A binder for this site on FabZ, the 3-hydroxyacyl-[acyl-carrier-protein] dehydratase of bacterial fatty acid synthesis, faced a chemically mixed surface. Methionines, leucines and prolines lay among charged side chains and loop backbone, and covering nonpolar groups risked cutting their polar neighbors off from water. All structures here were modeled, and every verdict on binding was a prediction drawn from the modeled interface, with nothing measured.

Target sequence: MDVNDIKKLIPHRYPFLFVDRVVELEPGKRIKAIKNLSANEEFFQGHFPQKPIMPGVLMIEALAQSACILSKMSPGFEPEEGREYFLVGTTDVKWRRQVVPGDTLVLETQLVKKKRQLLIIQGTATVNGELAASAIINAAEVEV

Starting nanobody: EVQLVESGGGLVQAGGSLRLSCVASGISLSNKVTAWYRQPPGNERDWVATINIDVGVIADSVKGRFTVSRDNAKNTLYLQMNSLEPEDTATYYCWDGSKKIWGQGTLVTVSS

Residues were numbered sequentially along each chain, without an antibody numbering scheme. Each variant was built on the current lead, initially the starting nanobody, and all changes were in the binder.

The first variant combined V to I at position 33 (CDR1), V to K at position 55 (CDR2), and W to V at position 95 with K to L at position 100 (both CDR3). It was predicted to diminish binding sharply and could not be placed reliably. Binder V55 had rested against the target's M1, D5, K8, L9 and M73, and binder W95 against target P75. A lysine near target K8 may have been repelled, though no change was isolated.

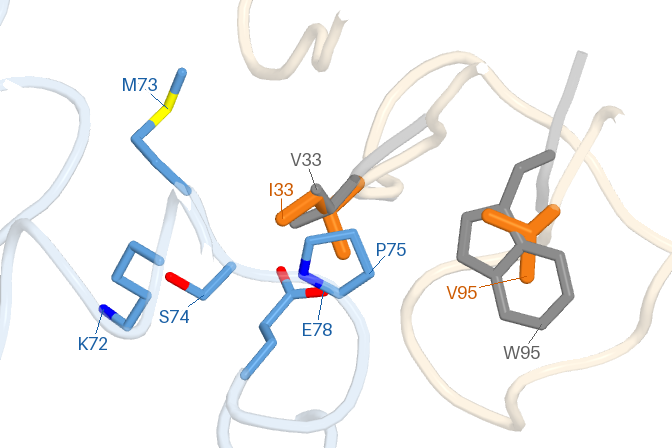
V to I at position 33 and W to V at position 95 near target P75 and E78, with old side chains gray, new ones orange and target residues blue. Only one of the repeated predictions is pictured each time, with dashes for its possible hydrogen bonds; only those that persist from model to model count as bonds in the text.

V to Q at position 57, in CDR2, left predicted binding about the same and was not kept. The glutamine still touched target L25 but lost M73. Binder V33 and N52 gained hydrogen bonds to target E78, while binder V33 and T50 left target P75, so gains and losses may have canceled.

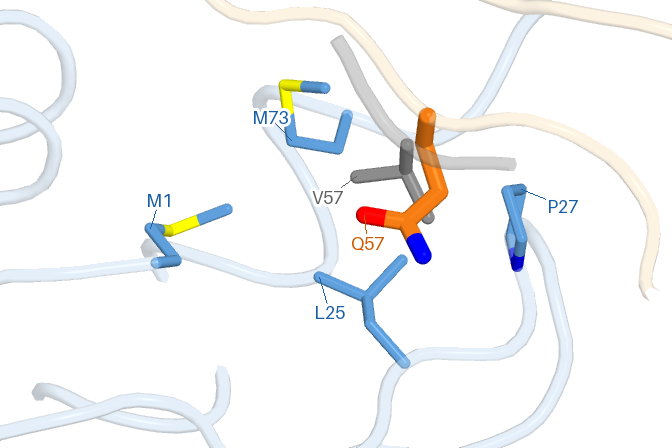
V to Q at position 57, with target L25 and M73.

On its own, V to I at position 33 was expected to enhance affinity, and this variant became the current lead. Valine had reached the target's P75 and E78. Isoleucine, one carbon larger, also reached K72, M73 and S74, and its backbone hydrogen-bonded to E78, suggesting a fuller fit along this stretch of target. Binder K32 and N52 gained hydrogen bonds to the target's P79 backbone and E78, respectively, although binder T50 lost target P75.

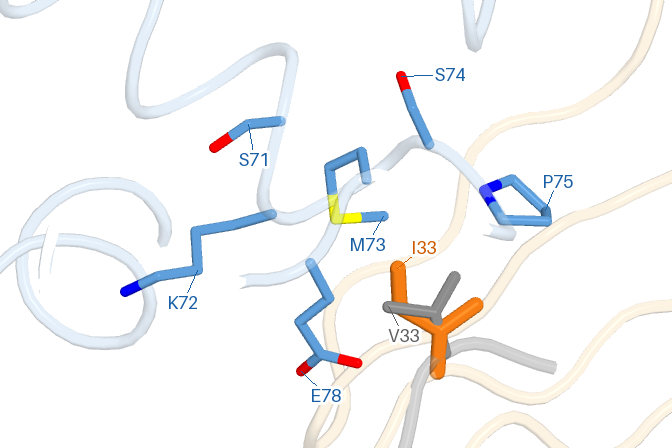
V to I at position 33, with target K72 through P75 and E78.

Together, A to G at position 35, T to F at position 50, I to Y at position 53 and G to D at position 97 outperformed the current lead in silico and were carried forward. In CDR2, F50 lay against target P27 and P75, where threonine had touched M73, and Y53 reached target L9 as well as K8. In CDR3, D97 met target P75 and hydrogen-bonded to the G76 backbone, whereas glycine had made no lasting contact. Binder G35 stayed clear of the target. Aromatic rings often pack well on proline, but the credit could not be divided.

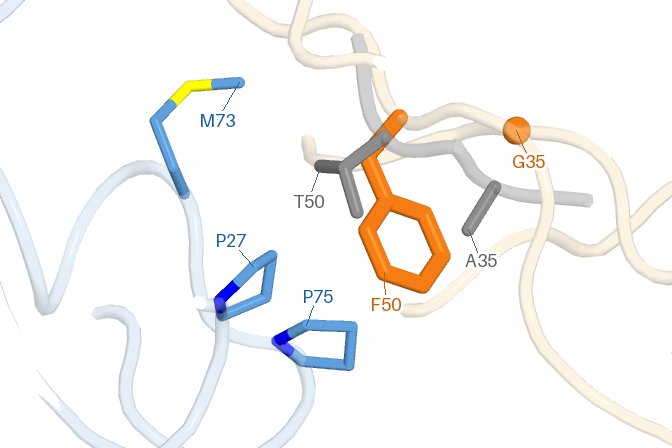
T to F at position 50 and A to G at position 35, with target P27, M73 and P75.

Y to F at position 53 was computed to be roughly neutral, so tyrosine stayed. Both rings contacted target K8 and L9, suggesting that the hydroxyl added little.

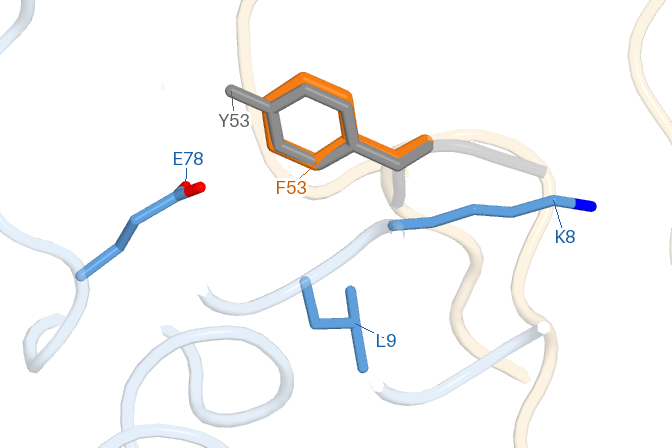
Y to F at position 53, with target K8 and L9.

With K to N at position 32, F to L at position 50 and D to L at position 54, the nanobody was less likely to bind, by the model. Binder L50 kept target P27 and P75, position 32 still only grazed target E78, and position 54 still had no steady partner. The contacts did not explain the decline.

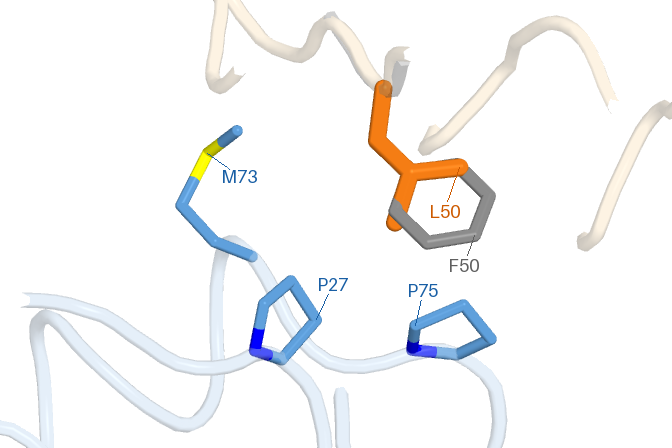
F to L at position 50, with target P27 and P75.

A variant carrying K to L at position 32, I to T at position 33, D to S at position 54 and V to A at position 55 was expected to reduce affinity greatly. No trustworthy complex emerged. Shrinking binder I33 and V55 may have weakened packing both on the target's P75 loop and around its L9.

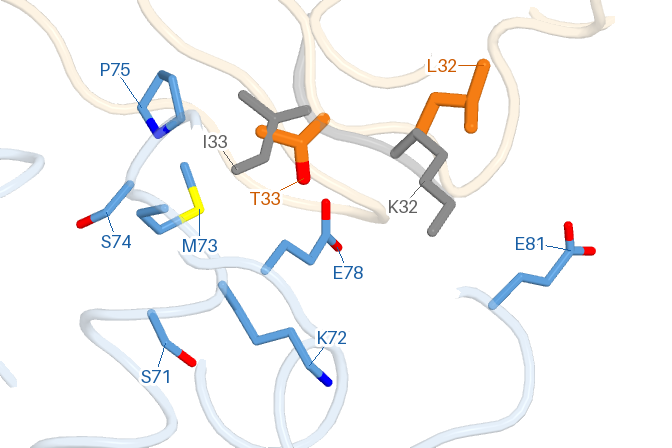
I to T at position 33 and K to L at position 32, laid onto the current lead's pose near target P75, E78 and E81.

N to Q at position 31, K to F at position 32, F to W at position 50 and D to E at position 97 were jointly computed to be highly unfavorable, leaving the binding geometry uncertain. Binder N31 and K32 had only brushed target E78. Likelier causes were tryptophan crowding target P27 and P75, or the longer glutamate missing the target's G76 backbone.

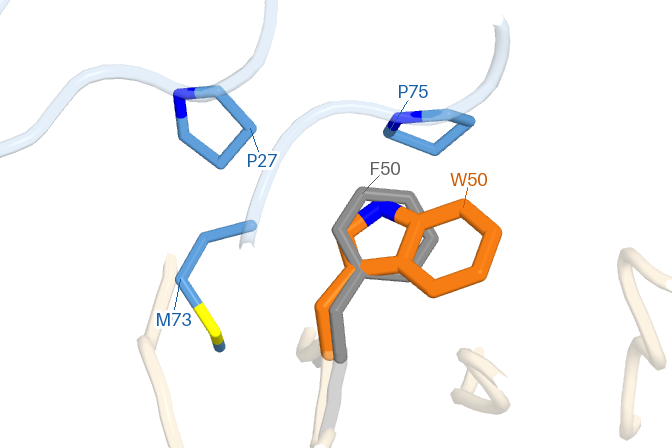
F to W at position 50, with target P27, M73 and P75.

V to I at position 55 made little difference in silico and was not adopted. The larger side chain traded target M1 for M73 while keeping D5, K8 and L9. Binder D54 gained a salt bridge to target K8 but approached the like-charged D5, and binder Y53 lost target K8. The exchanges apparently balanced.

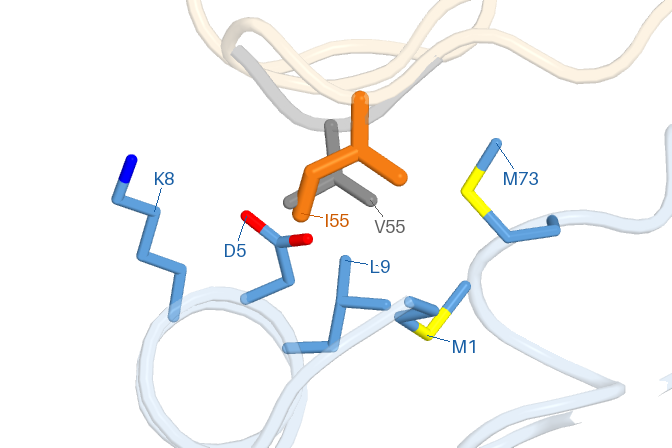
V to I at position 55, with target M1, D5, K8, L9 and M73.

Combining I to L at position 33, F to W at position 50, D to E at position 54 and V to F at position 55 was predicted to diminish binding severely. The model found no dependable placement. Larger rings may have overfilled the spaces by target P27 and L9, while leucine reshaped the side chain facing the target's P75 loop.

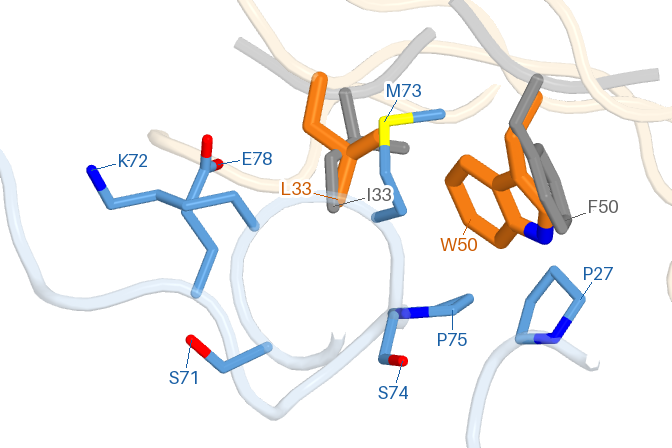
I to L at position 33 and F to W at position 50, with target P27, M73 and P75.

The single change D to L at position 97 was expected to reduce affinity by a large margin. Leucine still touched target P75, but the hydrogen bond to the target's G76 backbone disappeared, as did that between binder N52 and target E78. Leucine is close to aspartate in size and shape but has no side-chain acceptor, so the polar contact was probably what mattered.

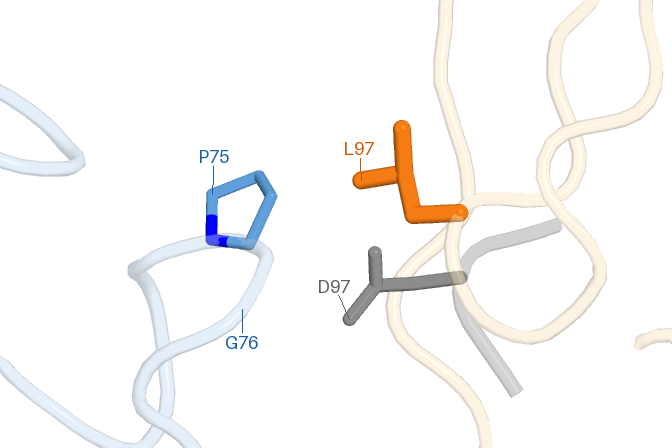
D to L at position 97, with target P75 and G76.

I to T at position 33, taken alone, underperformed in silico. Threonine hydrogen-bonded to the target's K72 backbone and E78, yet of isoleucine's broad packing it retained only target P75. Binder K32 and N52 gained contacts, while binder Y53 lost target L9. The new hydrogen bonds, which compete with water, seemingly did not repay the lost nonpolar contact.

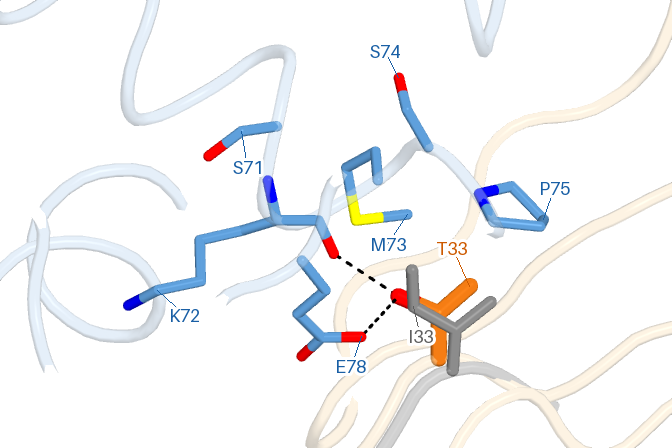
I to T at position 33, with target K72, P75 and E78.

The model rated a variant with F to R at position 50, N to L at position 52, D to N at position 54 and G to A at position 56 far less likely to bind. Its position on the target was unresolved. Leucine could not reproduce binder N52's hydrogen bonds to the target's K72 backbone and E78, and arginine brought charge to a position that had faced prolines. Either might have contributed.

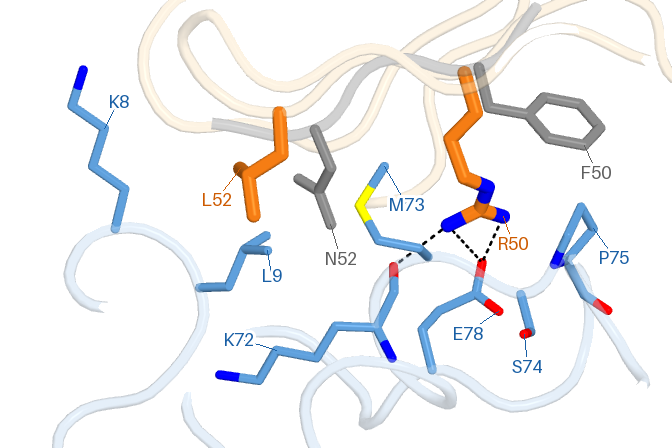
F to R at position 50 and N to L at position 52, with target K72, P75 and E78.

I to L at position 33, F to T at position 50, Y to I at position 53 and D to N at position 97 were computed to be unfavorable together. Binder L33 lost target K72, T50 only skimmed target P27 and M73, and I53 lost target L9. Binder N97 preserved the bond to the target's G76 backbone, and binder D54 gained a salt bridge to target K8, so thinner packing seemed the likelier cause.

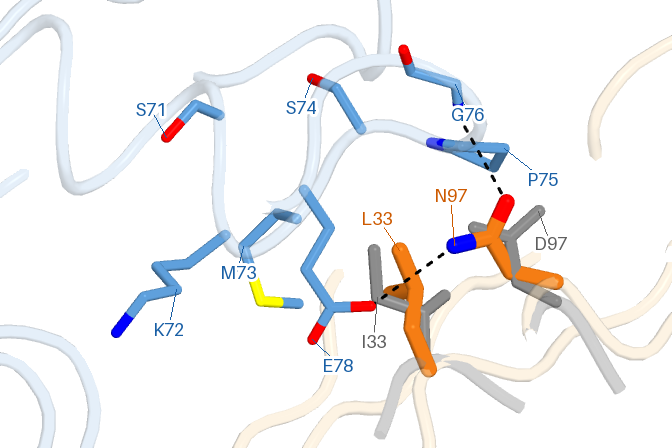
I to L at position 33 and D to N at position 97, with target K72, P75 and G76.

A variant with F to E at position 50, Y to N at position 53 and G to L at position 56 underperformed heavily in silico. Binder E50 still lay against target P27 and P75, probably a costly setting for a carboxylate. Binder N53 exchanged packing on target K8 and L9 for a hydrogen bond to the K8 backbone, and binder L56 found no stable partner.

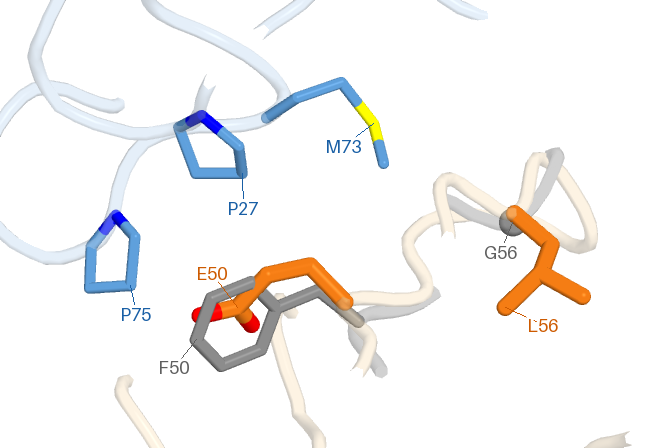
F to E at position 50 and G to L at position 56, with target P27, M73 and P75.

F to Y at position 50, I to L at position 51 and N to S at position 52 were predicted to diminish binding. Binder Y50 kept the proline contacts, and position 51 had hardly touched the target. The shorter S52 held the target's K72 backbone and M73 but lost the hydrogen bond to E78, a plausible cost. Binder V55 also lost target M1, while binder V57 gained target P27.

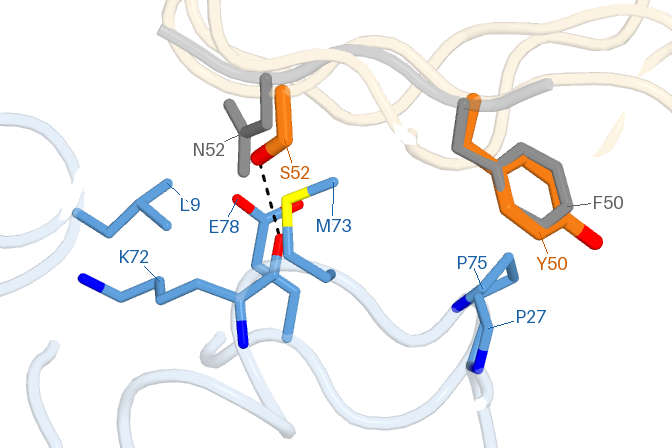
N to S at position 52 and F to Y at position 50, with target K72, P75 and E78.

G to A at position 35, F to I at position 50 and Y to I at position 53 were predicted to boost binding, and the variant became the current lead. Binder I50 touched target M73 as well as P27 and P75, perhaps fitting this nonpolar patch better than a flat ring. The other changes restored starting residues, with A35 off the target and I53 on target K8. Binder N52 shifted from target M73 to L9, and binder D54 settled against target K8, near D5. No one change could be credited.

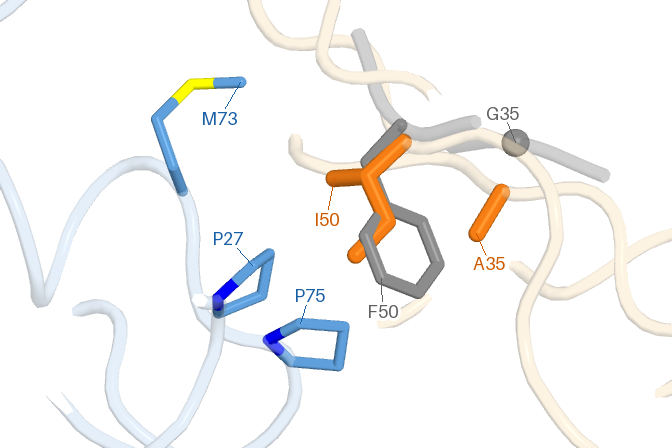
F to I at position 50 and G to A at position 35, with target P27, M73 and P75.

K to Y at position 32, I to K at position 33 and I to N at position 50 were expected to reduce affinity drastically, and gave no credible bound arrangement. They removed the lysine that formed a salt bridge with target E81 in the current lead and made the side chains facing target M73 and P75 polar, probably undoing the central packing.

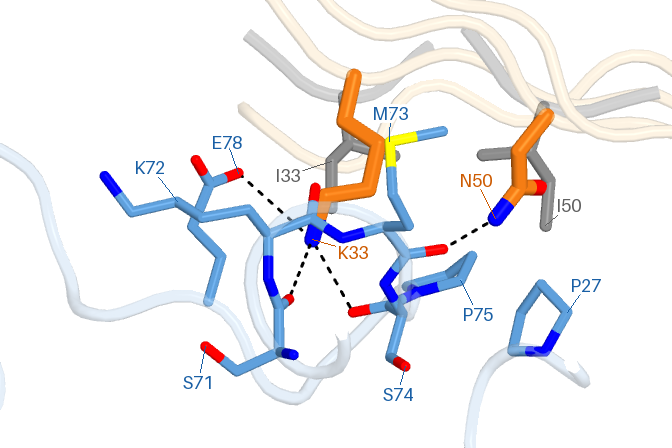
I to K at position 33 and I to N at position 50, with target P27, M73, P75 and E78.

The best design overall was therefore the lead that differed from the start by V to I at position 33, T to I at position 50 and G to D at position 97. Its interface was modeled with confidence, and it far outperformed the starting nanobody in silico.

Final sequence: EVQLVESGGGLVQAGGSLRLSCVASGISLSNKITAWYRQPPGNERDWVAIINIDVGVIADSVKGRFTVSRDNAKNTLYLQMNSLEPEDTATYYCWDDSKKIWGQGTLVTVSS

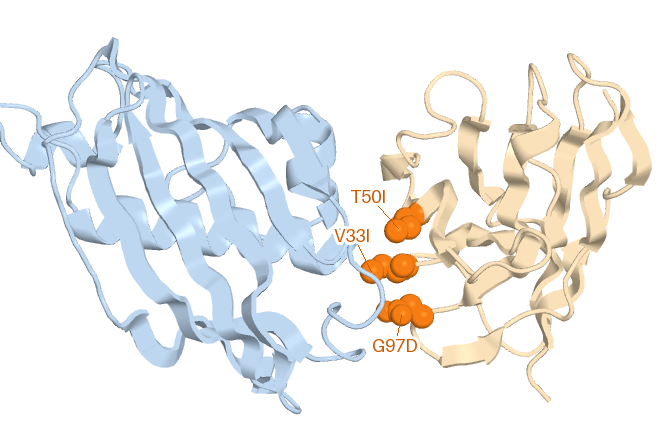
The final complex, with the target pale blue, the binder pale orange and side chains that differ from the start as orange spheres.

The predictions favored branched, medium-sized nonpolar side chains around target M73: isoleucine at position 33 along the target's K72 to P75, isoleucine at position 50 against target P27 and P75, and valine or isoleucine at position 55 by target L9. Binder W47 and V57 added packing on target P27. Around this core, they favored aspartate at position 97 for the target's G76 backbone and asparagine at position 52 for its K72 backbone and E78. Binder K32 and D54 formed salt bridges with target E81 and K8, though neither was tested alone, and position 53 accepted isoleucine, tyrosine or phenylalanine.

The clearest things to avoid, each isolated by a single change, were threonine at position 33 and leucine at position 97. Combined changes argued less directly against charge or tryptophan at position 50, replacing the asparagine at position 52, and lysine, alanine or phenylalanine at position 55.